# Mutating a minibinder against DinB

A phenylalanine on one helix of the target lies within reach of two helices of the starting binder, meeting a leucine from one and a tryptophan from the other. The target is the damage-inducible protein DinB from Acidobacteriota, possibly a single domain of it, and the binder has 70 residues. All structures and binding outcomes here are computational predictions, not experimental measurements.

Target sequence: MAVTPEALRTHLDYTVWASRRLVNAASSLPAEELTRDFRSADHSILGTLVHVYAADRVWFGRIHGNPPARFIDPENDMRLEVLQNNWPALYKCWQEWASGLSEDSIGSKISYKDLKGNPYETPLWQIVLHVVNHGTHHRGQVSGFLRALGHTPPPVDLIAYYREISHATHK

Starting binder: MPPRTPLQRANSARLWELQEDYARDQGVSLDAIDAFVRRRTGRKLRRSGPDAWLMFDALRELRARRAARR

Backbone model:
Amino acid sequence: MAVTPEALRTHLDYTVWASRRLVNAASSLPAEELTRDFRSADHSILGTLVHVYAADRVWFGRIHGNPPARFIDPENDMRLEVLQNNWPALYKCWQEWASGLSEDSIGSKISYKDLKGNPYETPLWQIVLHVVNHGTHHRGQVSGFLRALGHTPPPVDLIAYYREISHATHK
Amino acid sequence: MPPRTPLQRANSARLWELQEDYARDQGVSLDAIDAFVRRRTGRKLRRSGPDAWLMFDALRELRARRAARR
Repeated sequence: MAVTPEALRTHLDYTVWASRRLVNAASSLPAEELTRDFRSADHSILGTLVHVYAADRVWFGRIHGNPPARFIDPENDMRLEVLQNNWPALYKCWQEWASGLSEDSIGSKISYKDLKGNPYETPLWQIVLHVVNHGTHHRGQVSGFLRALGHTPPPVDLIAYYREISHATHK
Repeated sequence: MPPRTPLQRANSARLWELQEDYARDQGVSLDAIDAFVRRRTGRKLRRSGPDAWLMFDALRELRARRAARR
């Protein structure tokens, strides 16, 4: 088996930890810095974090056979309050769902369509790893934007997370 | 849309349970959620399918309104 249910749960806990740290950093920014256009695909720190939230939402919906009607609702989703309220609520759903993962369930295929309507079947364990990896990709962008603004981003590396939980369990 | 797999059917029920548990935890009534959904869509919340995301949005907005009043 390429991965275990416990490894998937741990990596989900990691992505929640990392995203929360960057939302906290973003919440301290002046509005102009939060929305500064870095000329990236998602433009700003706010836009990039909202994109990760939206992707986490879409994947949770696909796993449940209930994808949202649209990827992002520009009138309702592009706000720091969404990242502070909705994203933690969604992550709680992810973590509670993950508590029930088993060797059998992680190998099961999920049927879904991409944003262009193309059909796919993907093993559940690959979807979970993708969600974590997708978040890591964009968190790297956000960390870079914070440095460009003159701020030191919080540590969000996977190894930093493992070191933190290792200290908690050894003490 | 491809048919739901057995795993997706089980997960769908769990998704709704999590939203209902969250509503109870936050003290948000189902009547308040229905009112929110009616304002946004013109109809009541359907207890199935993609409407789980309307319920999710309602819970966030109604919690934010209560916090603003305090």

Mutations always refer to the binder. Each mutant is made from, and compared with, the current lead, which at first is the starting design.

## The N-terminal loop and its partners

What does R4E/S12D do? The binder's Arg4 lies against the target's Gly65 and hydrogen bonds to its backbone, while Ser12, in helix 1, grazes the target's His64 and Asn66. The pair is disfavored by the calculation. The mutant has no reliable placement, so its contacts are unknown. Glutamate cannot donate a hydrogen bond as arginine does, which may matter, but Asp12 could also be responsible.

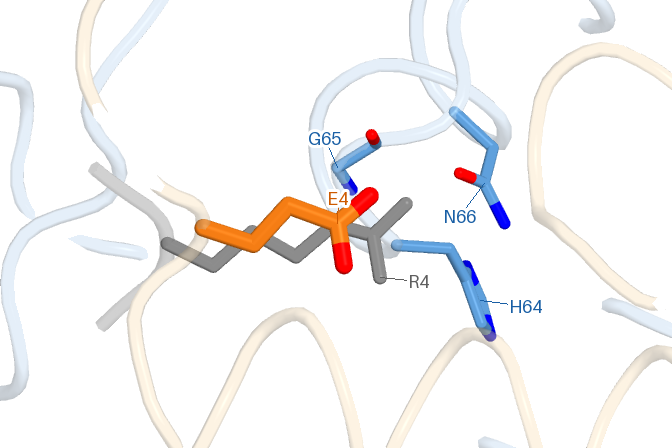
R4E overlaid on the earlier pose near the target's His64, Gly65 and Asn66, with the old side chain gray, the new one orange and target residues blue. Throughout, dashed lines are the polar contacts of just the one model drawn; the text counts only contacts that most of the models share.

How does T5N/R40S fare? The binder's Thr5 only brushes the target's Lys109, and Arg40, in helix 2, rests against the target's Asn76. This mutant is expected to hurt, and its pose is uncertain. Serine is probably too short to reach Asn76, although the loss of threonine's branched shape cannot be excluded as a cause.

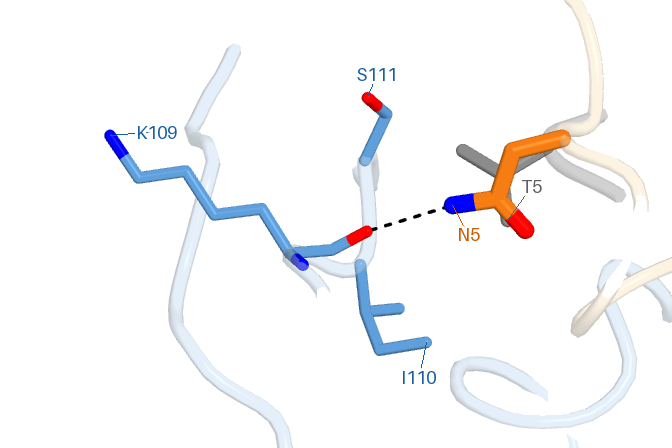
T5N beside the target's Lys109, Ile110 and Ser111.

What follows from R4K/F56K? Arg4 holds the backbone of the target's Gly65, and Phe56, in helix 3, covers the target's Asn86, Ala89 and Leu90. The calculation disfavors the combination and finds no dependable pose. Lysine keeps the charge at position 4 with different hydrogen-bond geometry, and at position 56 it brings a charge to a largely nonpolar patch. Either could be costly.

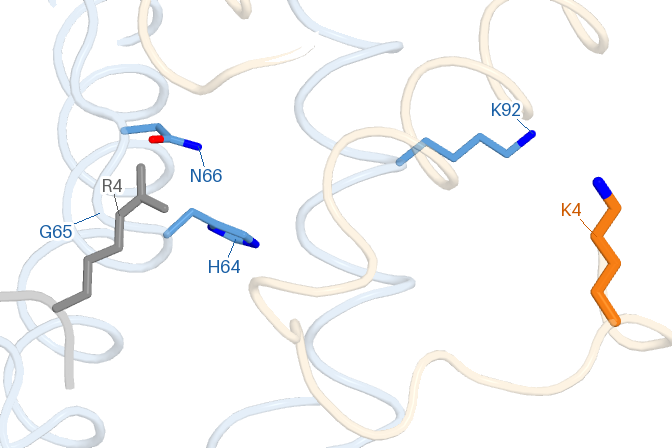
R4K overlaid on the earlier pose, with the target's His64, Gly65, Asn66 and Lys92.

## Helix 1 and the far end of helix 3

What is the effect of Q8I/R60D? The binder's Gln8 hydrogen bonds to the backbone of the target's Arg62 and Ser111 and leans on Ile110. The binder's Arg60 touches the target's Val82 and Asn86, close to the like charge of Arg79. The mutations are expected to hurt, and no trustworthy pose emerges. Aspartate removes the charge repulsion, but an isoleucine side chain cannot make glutamine's hydrogen bonds, which plausibly outweighs any gain.

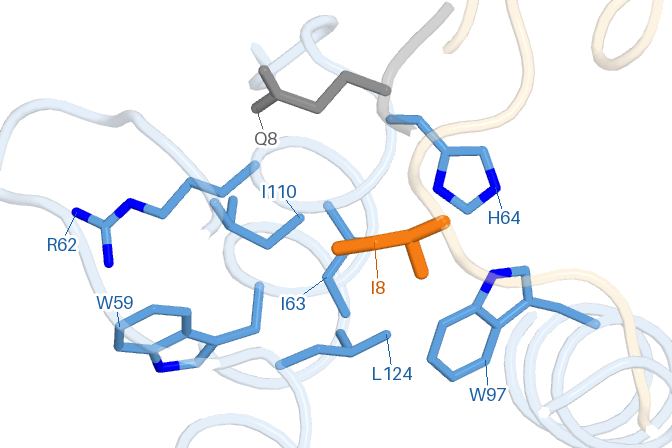
Q8I overlaid on the earlier pose, with target residues including Arg62, Ile63, His64 and Ile110.

And Q8F/S12G? Gln8 bridges two stretches of target backbone, while Ser12 has just its light contact with the target's His64 and Asn66. This pair is disfavored by the calculation, again without a settled pose. Both nonpolar replacements for Gln8 have now fared worse, suggesting that its amide matters, though neither was tried alone.

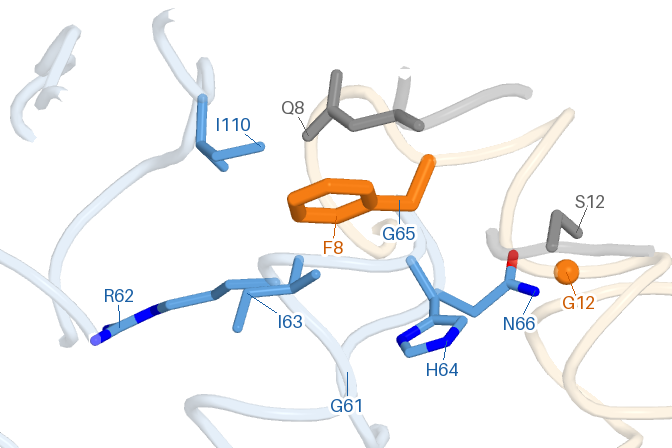
Q8F and S12G overlaid on the earlier pose, with the target's Gly61 through Asn66 and Ile110.

Where does L7A/R60K land? The binder's Leu7 skims the target's Ser105, Ser108, Ile110 and Leu124, and Arg60 sits by the target's Val82, Asn86 and Arg79. The mutant is expected to hurt. Its placement is too uncertain to give contacts, but alanine presumably withdraws nonpolar surface from the target, while lysine leaves a positive charge near Arg79.

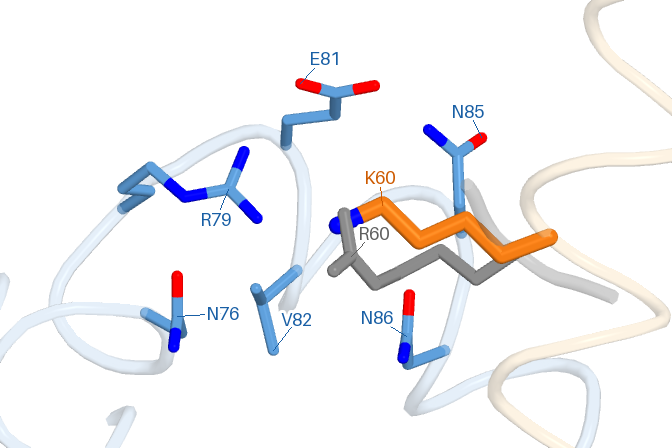
R60K among target residues including Arg79, Val82, Asn85 and Asn86.

What comes of L15I/Y22K? The binder's Leu15 nestles against the target's Phe60 and His64, and Tyr22 just reaches the target's Ala89. The calculation sees little difference, and the current lead stays. Ile15 keeps Phe60 but loses His64, and Lys22 grazes the target's Cys93 instead. Keeping an aliphatic group on Phe60 may be sufficient here.

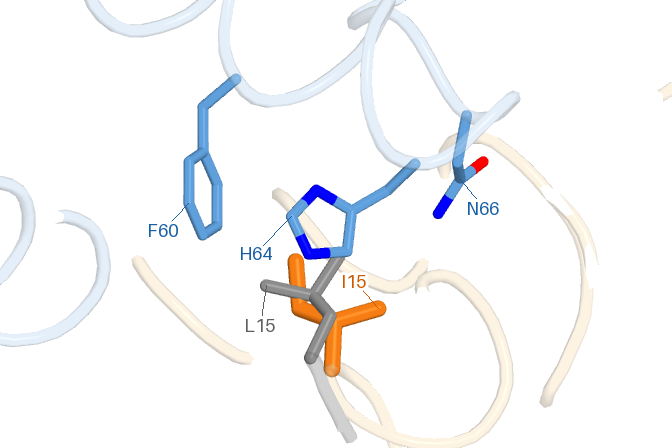
L15I next to the target's Phe60, His64 and Asn66.

How does L18R/R60V compare? The binder's Leu18 lies against the target's Cys93 and Glu96, and Arg60 meets the target's Val82 and Asn86 with Arg79 nearby. The mutant is strongly favored by the calculation and becomes the current lead. Arg18 only skims the target's Trp97, while Val60 settles against the target's Asn85, Asn86 and Ala89. Elsewhere, the binder's Thr5 gains a hydrogen bond to the backbone of the target's Lys109, and Leu7 and Gln8 gain contacts with the target's Ser108 and Ser111, respectively. A compact, neutral valine probably fits this helix surface while relieving the repulsion, although the two mutations share the credit.

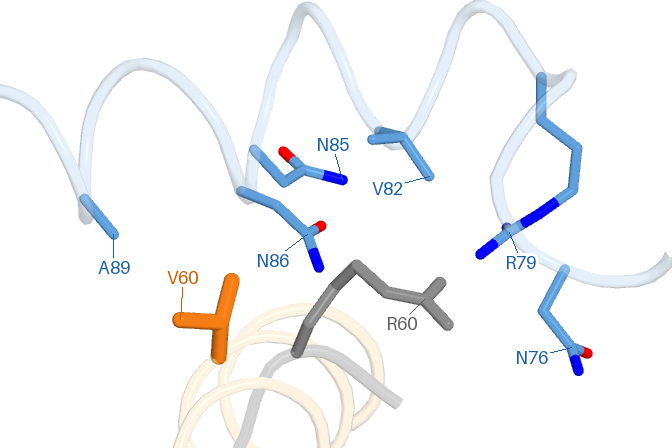
R60V with target residues including Arg79, Asn85, Asn86 and Ala89.

## The margins of the interface

What does R18S/A52F change? The binder's Arg18 and Ala52 make only glancing contact, with the target's Trp97 and Asn66 respectively. The expected effect is neutral, so neither mutation is kept. Ser18 has no lasting contact, and Phe52 still only grazes Asn66. The bond from Thr5 to the target's Lys109 disappears, as do Leu7's contacts with the target's Ser108 and Ile110. Arginine seems dispensable at position 18, which points indirectly to Val60 as the source of the earlier gain.

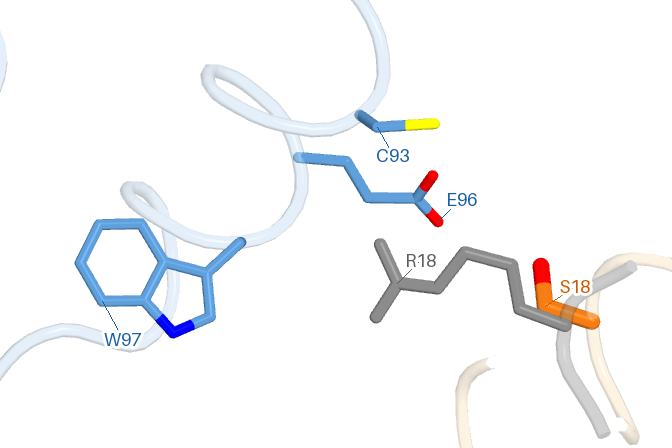
R18S near the target's Cys93, Glu96 and Trp97.

What about S12G/V28I? In the current lead, Ser12 brushes the target's His64, and Val28, in a binder loop, has no persistent target contact. The pair is expected to help and is carried forward as the current lead. Gly12 still brushes His64, Ile28 remains off the interface, and the binder's Leu15 loses a contact with the target's Asn66. These contacts do not explain the gain. The result does make Q8F the likelier problem in the earlier Q8F/S12G mutant.

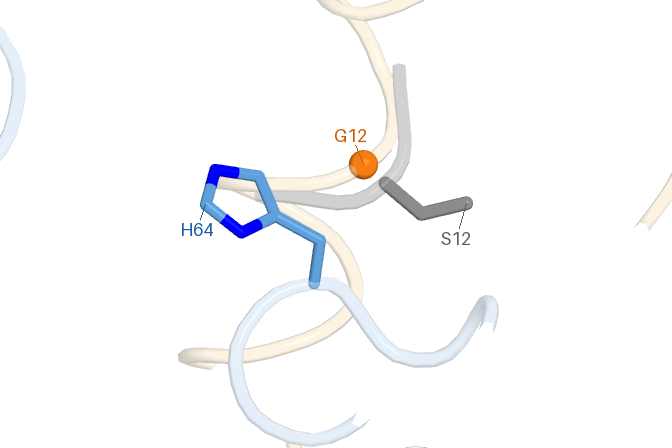
S12G beside the target's His64.

## Helix 3 and the contacts on either side

How does G49P/D57E turn out? The binder's Gly49 makes a backbone hydrogen bond to the target's Asn66. Its Asp57 forms a salt bridge with the target's Arg57 and a hydrogen bond to Asn86, near the like charge of Asp77. The mutant is strongly disfavored by the calculation. Pro49 keeps the backbone bond, and Glu57 keeps the salt bridge and the nearby like charge but loses Asn86. The binder's Pro50 slips off the target's Ala69, while Met1 gains the target's Gly65. Glutamate's extra methylene may misplace the carboxylate, or proline may strain the loop.

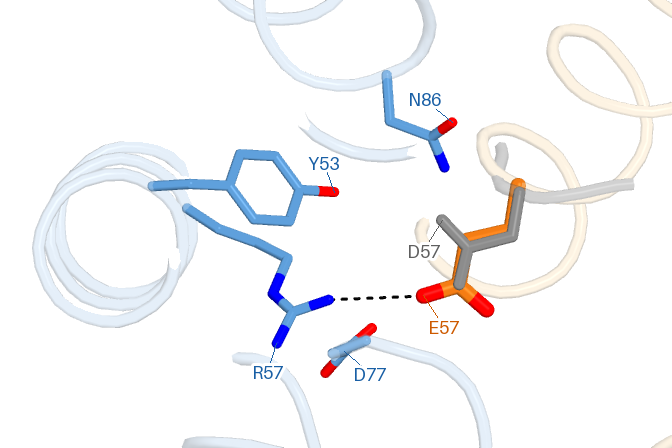
D57E with the target's Tyr53, Arg57, Asp77 and Asn86.

What happens with P2V/D57E? The binder's Pro2 lies along the target's strand at Ser111, Tyr112 and Lys113, and Asp57 links the target's Arg57 and Asn86. These mutations are expected to hurt considerably. Val2 retains the strand contacts and Glu57 the salt bridge, but both Glu57 and the binder's Glu61 lack their hydrogen bonds to Asn86. A new contact between Phe56 and the target's Asn86 does not compensate. D57E is common to two large setbacks, so aspartate's shorter reach probably matters, though no mutant isolates it.

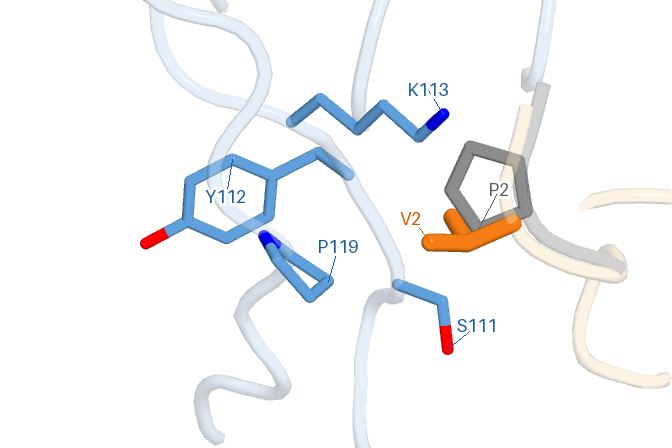
P2V beside the target's Ser111, Tyr112, Lys113 and Pro119.

What does the calculation make of R40I/E61L? The binder's Arg40 touches the target's Asn76, near the like charge of Arg79. Glu61 forms a salt bridge with that same Arg79 and both touches and hydrogen bonds to the target's Asn86. The pair is heavily disfavored. Neither new side chain keeps a stable contact, and the binder's Pro50 and Val60 lose the target's Ala69 and Ala89, respectively. Leucine can replace neither polar interaction of Glu61, a likely cost, and Ile40 may add to it.

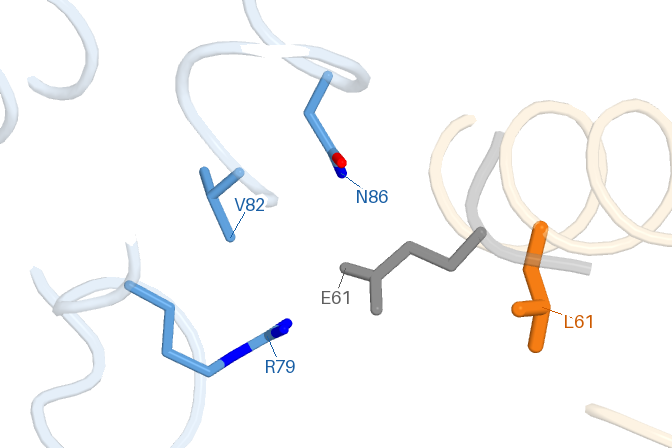
E61L near the target's Arg79, Val82 and Asn86.

What results from G12A/P50L? Gly12 lightly touches the target's His64, and Pro50, at the start of helix 3, fits against the target's Pro68 and Ala69. The mutant is expected to hurt badly. Ala12 has the same light contact, but Leu50 no longer holds the target. Thr5 also loses its bond to the target's Lys109, and Gln8 its packing against the target's Ser111. Proline's rigid ring may both start the helix and match the target loop, making P50L the likelier cause.

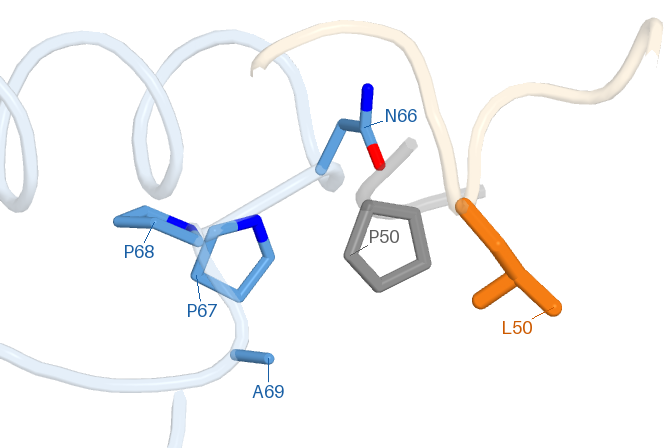
P50L by the target's Asn66, Pro67, Pro68 and Ala69.

How does L7R/R40L perform? The binder's Leu7 now sits against the target's Ser108, Ile110 and Leu124, and Arg40 against the target's Asn76, close to Arg79. The calculation disfavors this mutant by a wide margin. Arg7 only grazes the target's Ser105 and Ser108, and Leu40 scarcely reaches Asn76. Thr5 loses its bond to the target's Lys109, and Gln8 its packing against the target's Ile110 and Ser111, although Met1 gains the target's Lys113. A charged side chain probably suits Leu7's nonpolar patch poorly, but every mutant replacing Arg40 has also fared worse.

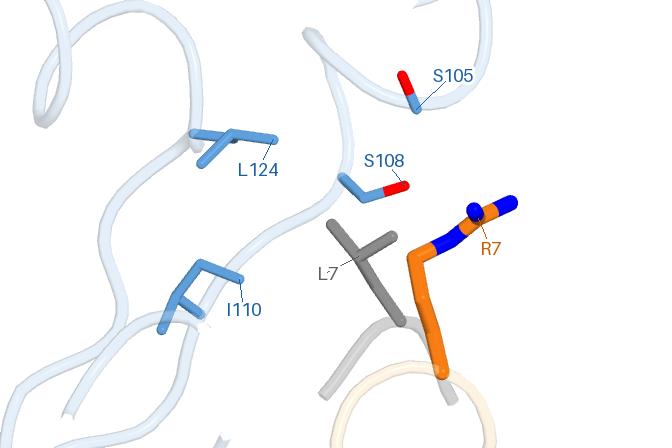
L7R with the target's Ser105, Ser108, Ile110 and Leu124.

## The complete interface

The best design overall carries S12G/L18R/V28I/R60V. It is strongly favored over the start by the calculation, and its interface is predicted with confidence.

Final binder: MPPRTPLQRANGARLWERQEDYARDQGISLDAIDAFVRRRTGRKLRRSGPDAWLMFDALVELRARRAARR

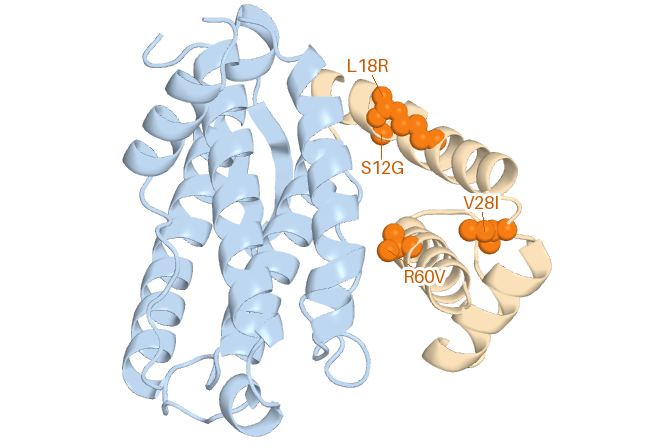
The whole final complex, with the target pale blue, the binder pale orange and the side chains that differ from the start as orange spheres.

What does this target want from a binder? Along helix 3, the predictions favor Pro50 against the target's Pro68 and Ala69, followed by two aromatic residues. Trp53, never mutated here, spans the target's Arg57, Phe60, Gly61, Pro68 and Leu90, and Phe56 covers the target's Ala89 and Leu90. A compact, neutral side chain such as valine is favored at binder position 60. On either side, Asp57 and Glu61 pair with the target's Arg57 and Arg79, respectively, and both hydrogen bond to its Asn86.

Toward the N terminus, the predictions favor hydrogen bonds to target backbone from Arg4 and Gln8, with Leu7 against the target's Ile110 and Leu124. They also favor keeping Arg40 within reach of the target's Asn76, despite the nearby like charge. Binder positions 15, 18, 22 and 52 appear more tolerant, and Gly12 with Ile28 is favored for reasons the contacts do not reveal.

Since every mutant carries two mutations, the warnings remain inferences. The predictions argue against a charge at binder position 7, 56 or 60, a nonpolar residue at 8 or 61, lengthening Asp57, and replacing Arg4, Arg40 or Pro50.